# Fitting a nanobody to the helices of a MerR family regulator

The surface this nanobody covers is a mostly hydrophobic patch, formed by helices and edged by loops and charged side chains. It belongs to a MerR family transcriptional regulator from Nonomuraea muscovyensis, of which the sequence here may be a single domain.

Target: MEQVADQLGTATEIARALHGLCANLTPAMIRGYAHRGHMVNRGHDKTGRPLYRVGDVLDLLIEKIAG

Starting nanobody: QVQLQESGGGLVQAGGSLRLSCVASGRDPSIDGIVWFRQAPGKERKFVAAIAEGFLYYAESVKGRFTISRDNAKNTVHLQMNSLKPEDTAVYYCHSFYGDDTPSYWGKGTQVTVSS

Predicted structure:
């Protein structure tokens, strides 16, 4: 699980990977974080979809809770 | 509203161990995901560790010293704290981790004091 934070994935893949922690996290929410500038894409997959770091999404969720 | 209750804090010498517990009460008897935070006087809350189904995540400052676990028979999450340092002194809070913008739940916290 610690190595999971450094993995890259599409918004859909990350929502699936984090389902056990946050069942209400959707790919649209993740894309929204990027659109609003809260995180940056880390590249693109073969089909041109943006890739994000799992840990960046986690940090944003955790920051929202911390307040 | 769900309430979370922390326990297990206390005074311990550096190098010692403590085991914290987080118990969910109220209308939701199960714990889906729990995050531990800590807050030293006059400082912001800082992330410590998180657990959910198939998922563990630790702050770098506690990695290798703290272990988060969940009791499948109960609505309880534990934080085993080993090799404690004075820098670990804080009030420790557990928090239920949801994926939307709904209000979050905080417990009252449990004080951990590590003497040098």
């Amino acid at each position: 699980m610690e190595q999971v934070a450094d993995q890259l994935g599409t918004a859909t893949e990350i929502a699936r990977a984090l389902h056990g922690l946050c069942a209400n996290l959707t790919p649209a929410m993740i894309r929204g974080y990027a659109h609003r500038g809260h995180m940056v894409n880390r590249g693109h997959d073969k089909t041109g979809r943006p890739l994000y770091r799992v840990g960046d999404v986690l940090d944003l969720l955790i920051e929202k809770i911390a307040g | 509203q769900v309430q979370l209750q922390e326990s297990g804090g206390g005074l311990v010498q550096a190098g010692g161990s403590l085991r914290l517990s987080c118990v969910a009460s109220g209308r939701d008897p199960s714990i889906d995901g729990i995050v531990w935070f800590r807050q030293a006087p006059g400082k912001e809350r800082k992330f410590v560790a998180a657990i959910a189904e198939g998922f563990l995540y630790y702050a770098e400052s506690v990695k290798g010293r703290f272990t988060i676990s969940r009791d499948n028979a109960k609505n309880t999450v534990h934080l085993q704290m080993n090799s404690l340092k004075p820098e670990d002194t804080a009030v420790y809070y557990c928090h239920s981790f949801y994926g939307d913008d709904t209000p979050s739940y905080w417990g009252k916290g449990t004080q951990v004091t590590v003497s040098s």

Residues are numbered sequentially along each chain, not by an antibody scheme. At the outset, the binder's CDR2 lies against the target's Leu18, Leu21 and Leu58, while CDR3 and the framework cover the target's Ile62 and Ile65 between them.

Every structure and outcome here is computed, with no assay behind it. Each variant makes one or more swaps in the binder's baseline, the best design so far, and is compared with it.

## The aromatic side chains of CDR2

What happens with F55L, Y57R and S104L?

Prediction: The variant is expected to bind worse, and the model cannot place it reliably. The binder's Phe55 had covered the target's Leu18, Leu21 and Leu58, and its Tyr57 had hydrogen-bonded to the target's Asp59. Losing both rings may be the cost, though no swap is isolated.

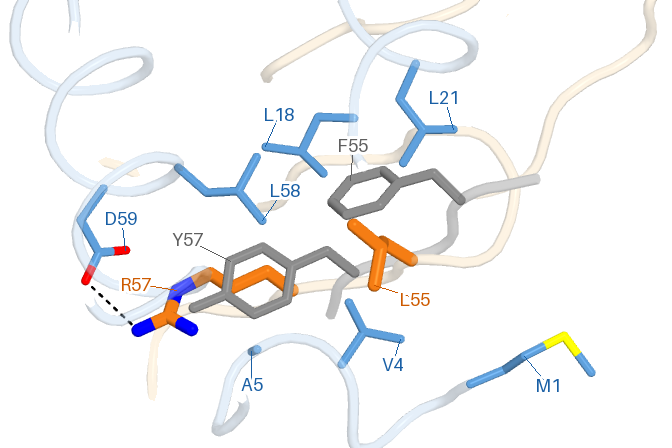
F55L and Y57R near the target's Leu18, Leu21, Leu58 and Asp59, with old side chains gray, new ones orange and target residues blue. Here and below, any dashes link polar atoms that lie close in one sampled model; the discussion ignores those that don't recur across predictions.

How do A52L, F55I, Y57H and D100F fare?

Prediction: The modelled interaction gets stronger, and this becomes the baseline. In CDR2, Leu52 reaches the target's Leu58, Ile55 sits against its Val4, and His57 preserves the bond to its Asp59. In CDR3, Asp100 only grazed the target, whereas Phe100 meets its Cys22, Leu61 and Lys64. Replacing a charge with a ring plausibly suits that greasy surface.

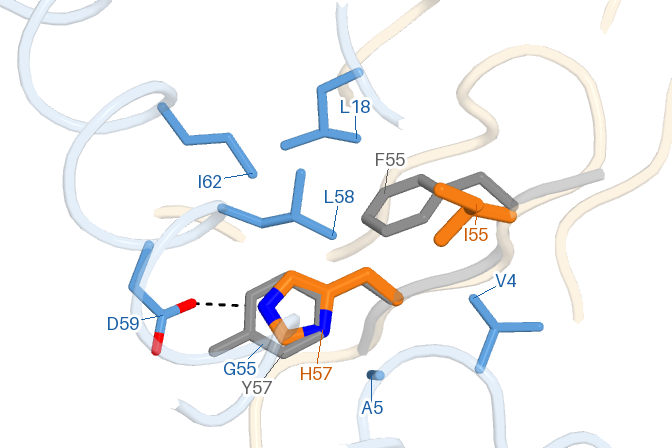
Y57H and F55I by the target's Val4, Leu58 and Asp59, with the old binder laid onto the new pose.

## CDR3 and the target's Asn24 loop

What about G33N, Y98K and D101E?

Prediction: This design is predicted to bind better, so all three swaps are kept. The binder's Asp101 had no stable partner in the baseline, but Glu101, one carbon longer, hydrogen-bonds to the target's Asn24. That reach is a likely contributor, since the binder's Asn33 only brushes the target's Leu21 and its Lys98 makes no lasting contact.

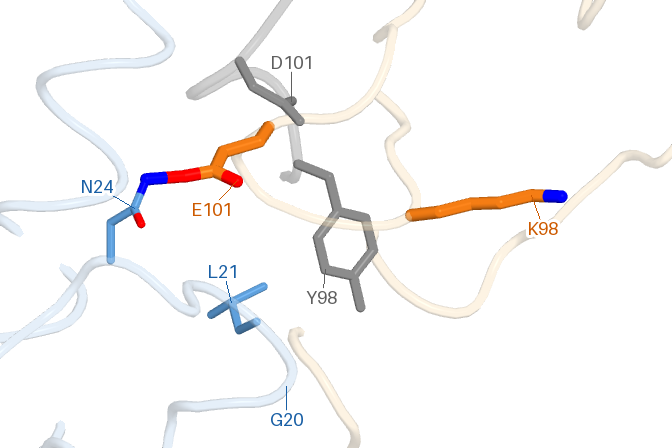
D101E and Y98K with the target's Gly20, Leu21 and Asn24.

## Around the target's Leu21 and Leu58

What do L52F, I55L and G99P do?

Prediction: The modelled interaction weakens. The pose shifts, and the binder's Pro99 gains contact with the target's Cys22, Leu61 and Lys64. But Phe52 misses the target's Ile62, which Leu52 reached, and the binder's His57 loses its bond to the backbone of the target's Gly55. New packing in CDR3 may not repay a disturbed CDR2.

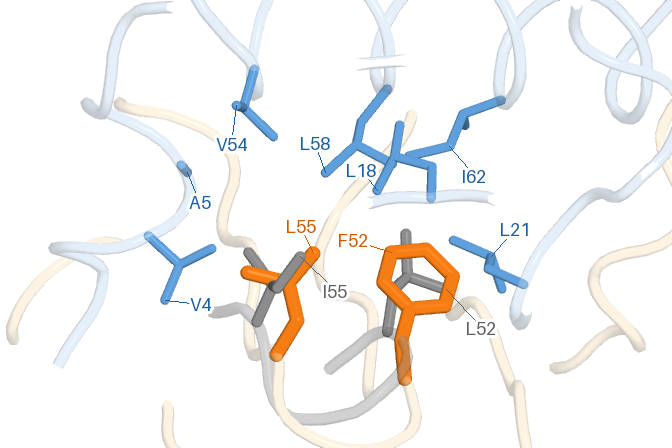
I55L and L52F among the target's Val4, Leu21, Leu58 and Ile62.

And L52F with H57Y and F100V?

Prediction: Computed binding is far worse. The binder shifts, with Phe52 keeping Leu52's partners and Tyr57 still bonding to the target's Asp59, though not to its Gly55. Val100 trades Phe100's packing and backbone bond at the target's Leu21 for backbone bonds to its Ala23 and Asn24. The smaller side chain may anchor CDR3 less well.

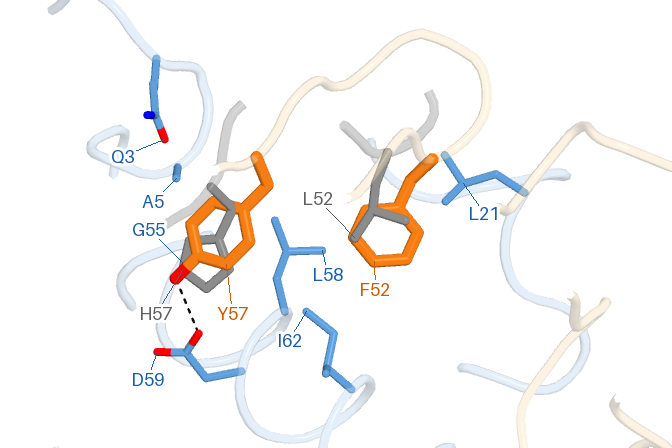
H57Y and L52F beside the target's Leu21, Gly55, Leu58 and Asp59.

What follows from E53G, F100G and E101G?

Prediction: A much weaker modelled interaction. The binder's Glu53 and Phe100 both lay against the target's Leu21, and its Glu101 bonded to the target's Asn24. The glycines leave faint contacts at most, and the pose moves. Glycine offers no side chain and loosens a loop, either of which could matter.

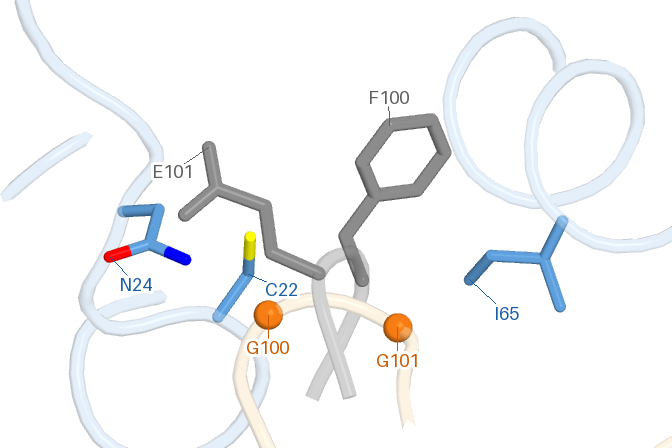
F100G and E101G near the target's Cys22, Asn24 and Ile65, with the old binder laid onto the new pose.

How does the binder take N33Y, L52G, L56I and H57S?

Prediction: It is expected to bind far worse, and its placement becomes uncertain. Gly52 cannot fill Leu52's place among the target's Leu21, Leu58 and Ile62, and Ser57 is probably too short to reproduce His57's hydrogen bonds.

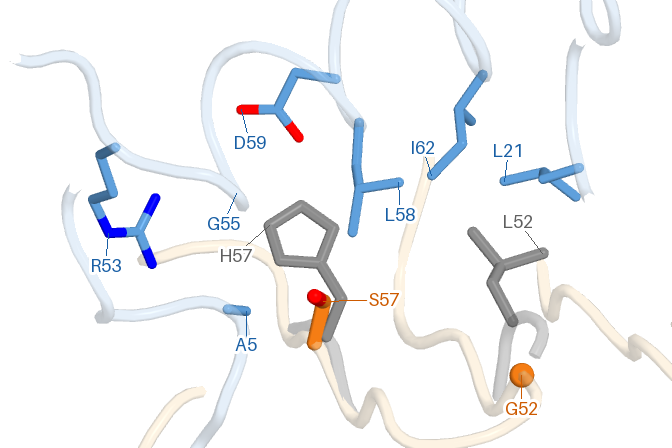
H57S and L52G by the target's Leu21, Leu58, Asp59 and Ile62, with the variant laid onto the earlier design's pose.

## Both sides of the CDR3 loop

What is the effect of Y58F, F97W and E101D?

Prediction: The modelled interaction gets much weaker. The binder's Phe58 settles against the target's Gln3, and Trp97 adds the target's Leu21 to Phe97's contact with Ile65. However, Asp101 loses the bond that Glu101 made to the target's Asn24. The charge is unchanged, which suggests that length matters.

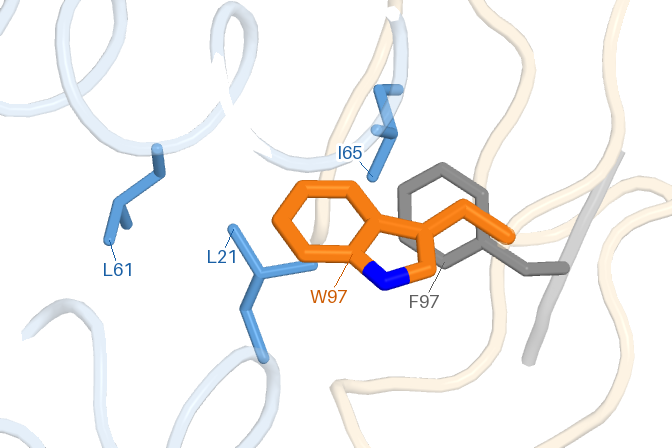
F97W with the target's Leu21, Leu61 and Ile65.

What does G99M do alone?

Prediction: This one swap is predicted to make binding far worse, with no dependable pose. The binder's Gly99 only skimmed the target's Leu21, so lost contacts explain little. Methionine may disturb the shape of the loop.

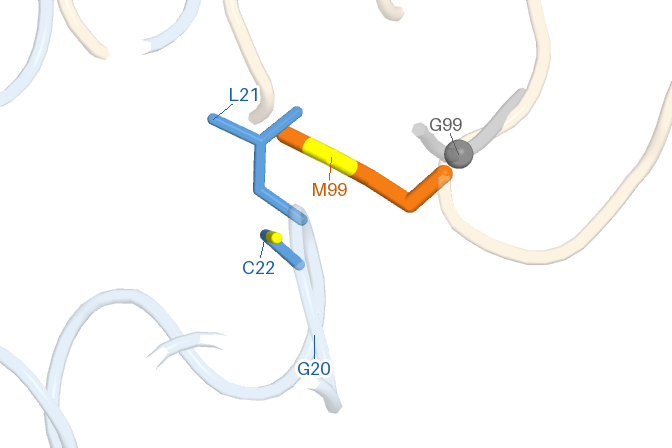
G99M near the target's Gly20, Leu21 and Cys22, with the variant laid onto the earlier design's pose.

How about N33D, I55M and G99V?

Prediction: Expected binding falls steeply. The binder's Asp33 presses more closely on the target's Leu21, Met55 leaves the target's Val4 and Ala5 for its Val54, and Val99 grazes its Ile65. The binder's Phe100 also loses its backbone bond to the target's Leu21, perhaps because the neighboring swap repositions CDR3.

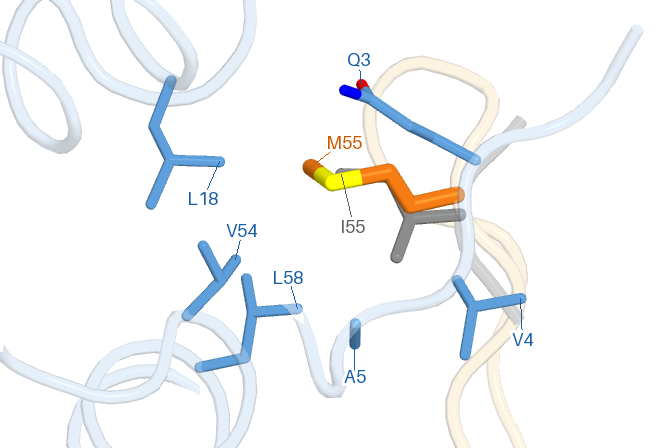
I55M among the target's Val4, Ala5 and Val54.

## CDR2 and the target's N-terminus

What comes of L52M, E53W and L56K?

Prediction: The variant is modelled to bind far worse and finds no reliable position. Flexible methionine replaces the binder's Leu52 in the hydrophobic patch, bulky tryptophan replaces its Glu53 beside the target's Leu21, and lysine adds charge near the target's Gln3. Any of these could be responsible.

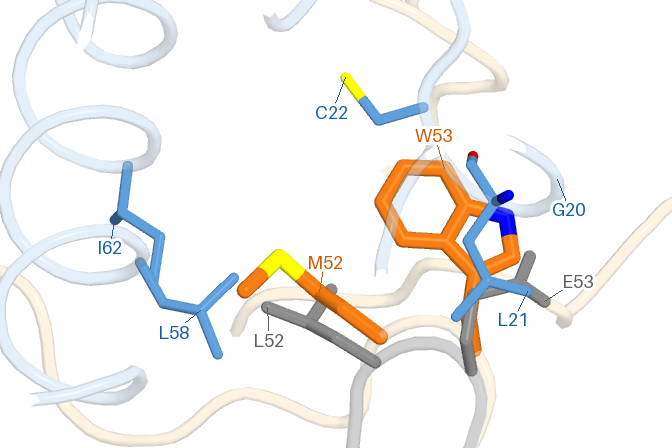
L52M and E53W with the target's Gly20, Leu21, Leu58 and Ile62.

Where do I55V, L56W and Y58F lead?

Prediction: To a weaker modelled interaction. The binder's Trp56 gains contact with the target's Met1 and a backbone bond to its Gln3, while Phe58 stays peripheral. The shorter Val55 keeps the target's Val4 but loses its Ala5, and the binder's Leu52 slips off the target's Ile62. Gripping the chain's end seems not to compensate.

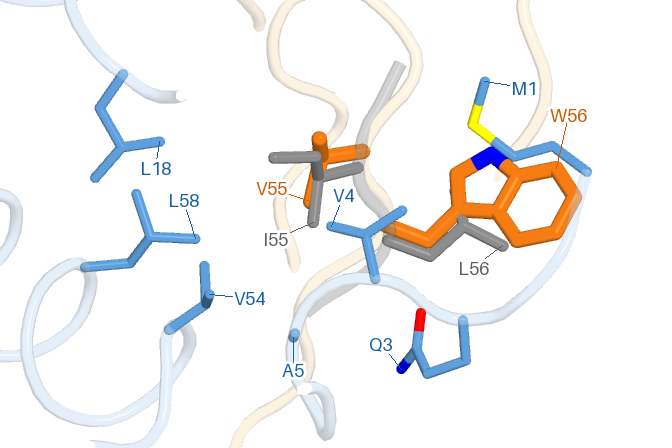
I55V and L56W by the target's Met1, Gln3, Val4 and Ala5.

## CDR3 from the target's Gly20 to Ile65

What does G99T do alone?

Prediction: The binder is predicted to bind better, and Thr99 joins the baseline. It makes only light contact with the target's Gly20 and Leu21, and the binder's Glu53 now meets Gly20 too. The contacts do not clearly explain the gain. Threonine may favor a useful loop shape, but branching alone is an unlikely reason, as the similarly shaped valine appeared in a poor variant.

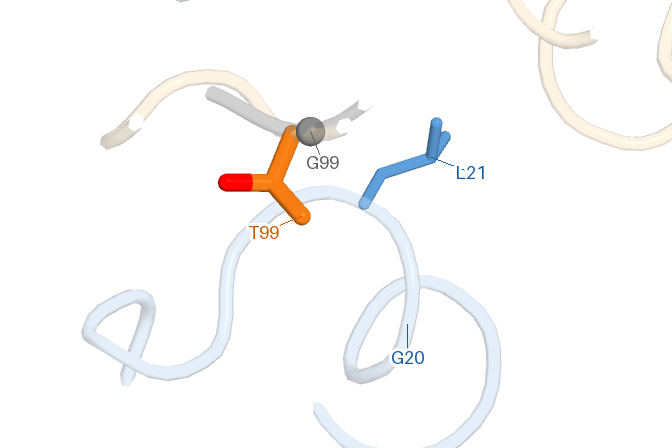
G99T beside the target's Gly20 and Leu21.

What happens with F97R, T99Y and F100L?

Prediction: Computed binding gets worse. The binder's Tyr99 rests on the target's Leu21, but Arg97 only brushes the Ile65 that Phe97 covered. Leu100 keeps the backbone bond to the target's Leu21 while losing Phe100's packing against Leu21, Leu61 and Ile62. Both rings probably suited this nonpolar surface better.

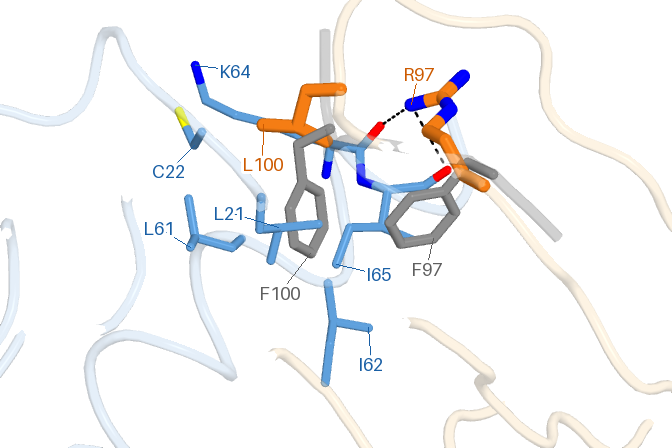
F100L and F97R among the target's Leu21, Leu61, Ile62 and Ile65.

And with N33H, I55S and E101D?

Prediction: The modelled interaction is far weaker, and the pose is in doubt. In this baseline, the binder's Glu101 bonds to the backbone of the target's Ala23 and Asn24, which aspartate may be too short to reach. Ser55 also removes a hydrophobic partner for the target's Val4.

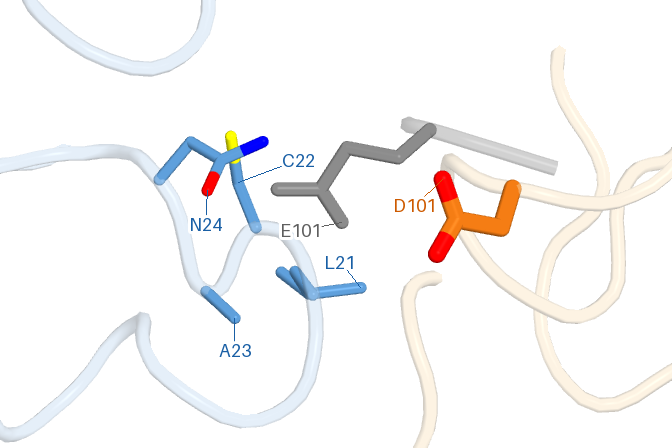
E101D near the target's Cys22, Ala23 and Asn24, with the variant laid onto the earlier design's pose.

## The rim and its neighbors

How do G54S, L56I and S104H fare?

Prediction: Together they are expected to bind better, and all three carry forward. The binder's Ser54 makes no stable contact, and Ile56, like Leu56, only skims the target's Gln3 and Ala5. His104 reaches the target's Ile65, which Ser104 did not. That added cover may help, even as the binder's Glu53 loses its contacts.

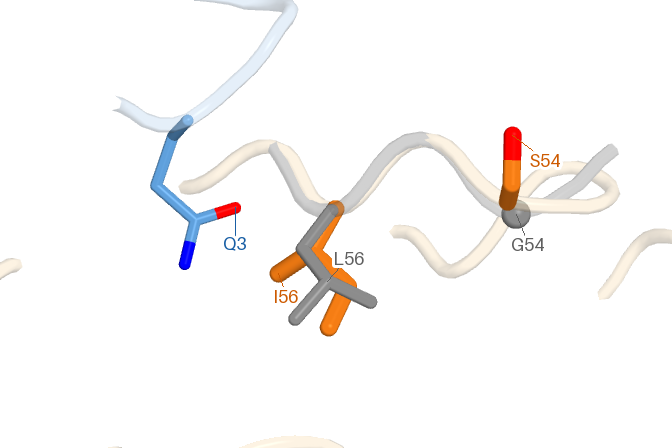
L56I and G54S with the target's Gln3.

What about N33L, A50M, F100M and E101S?

Prediction: Binding is predicted to be far worse, with no trustworthy placement. The binder loses both the Phe100 ring and the Glu101 carboxylate that held the target's stretch from Leu21 to Asn24. Met50 also adds bulk where alanine just touched the target's Ile62, so the cause stays open.

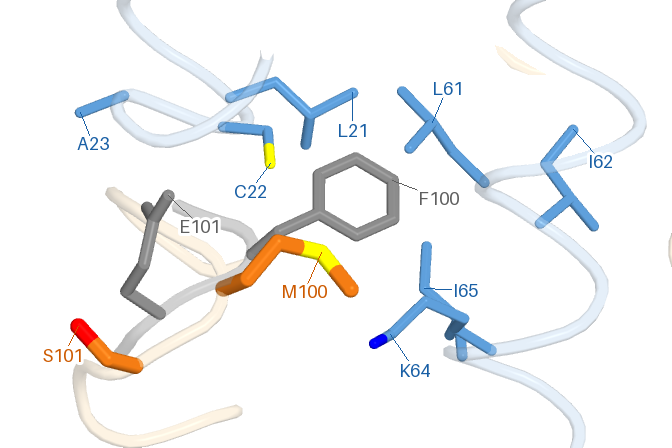
F100M and E101S by the target's Leu21, Cys22, Ala23 and Leu61.

What does E53G do alone?

Prediction: The modelled interaction is essentially unchanged, and the baseline keeps Glu53. Neither residue holds a stable contact with the target. This hints that the earlier triple-glycine variant suffered mainly at binder positions 100 and 101, although Glu53 still touched the target then.

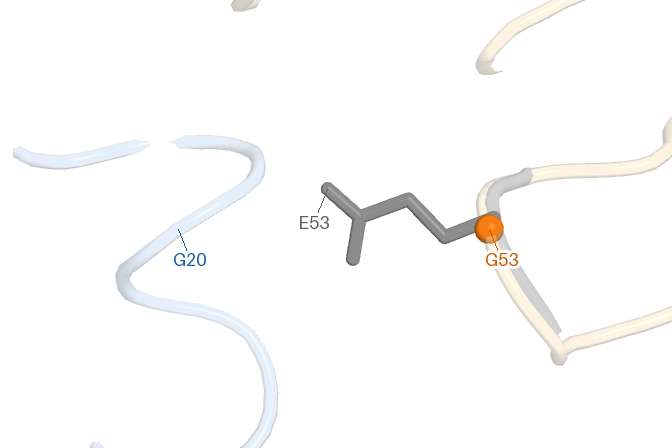
E53G near the target's Gly20.

What follows from E53Q, I56N, H57G and F100M?

Prediction: The variant is expected to bind worse. The binder's Gln53 meets the target's Leu21, and Asn56 forms a backbone bond with its Glu2. But Gly57 gives up His57's bonds to the target's Gly55 and Asp59, and Met100 covers less than Phe100, missing the target's Ile62. These losses plausibly outweigh the gains.

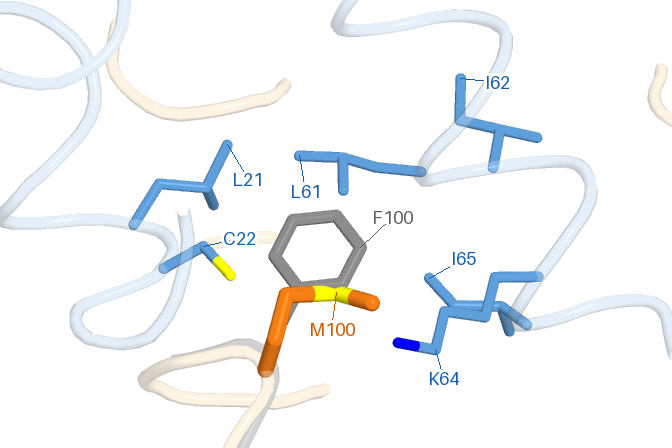
F100M among the target's Leu21, Cys22, Leu61, Ile62 and Ile65.

## What this target wants

The best design is the baseline that gained G54S, L56I and S104H. It is predicted to bind far better than the start, with a confidently modelled interface.

Final nanobody: QVQLQESGGGLVQAGGSLRLSCVASGRDPSIDNIVWFRQAPGKERKFVAAILESIIHYAESVKGRFTISRDNAKNTVHLQMNSLKPEDTAVYYCHSFKTFETPHYWGKGTQVTVSS

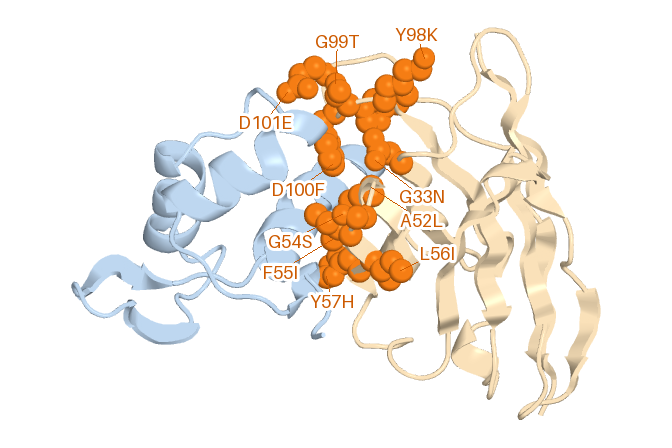
The whole final complex, with the target pale blue, the binder pale orange and side chains that differ from the start as orange spheres.

The predictions favor broad cover of the target's hydrophobic patch. In CDR2, that means leucine at binder position 52 against the target's Leu21 and Leu58, and isoleucine at 55 against its Val4. In CDR3, it means phenylalanine at 100, spanning the target's Leu21, Cys22, Leu61, Ile62 and Ile65. The binder's His95, Phe97, His104 and Trp106 surround the target's Ile65, while its framework Phe37 and Phe47 cover the target's Ile62.

At the edges, they favor polar groups with the right reach: histidine at binder position 57 for the target's Gly55 and Asp59, and glutamate at 101 for the backbone of its Ala23 and Asn24. The binder's Lys63 adds a salt bridge to the target's Asp6. Position 99 prefers threonine despite touching little, while the side chain at 53 appears dispensable.

The predictions argue against methionine at binder position 99, against shortening Glu101, and against giving up Leu52, His57 or Phe100 for contacts elsewhere. Only the findings at 53 and 99 rest on single swaps, and the rest are inferred from swaps made together.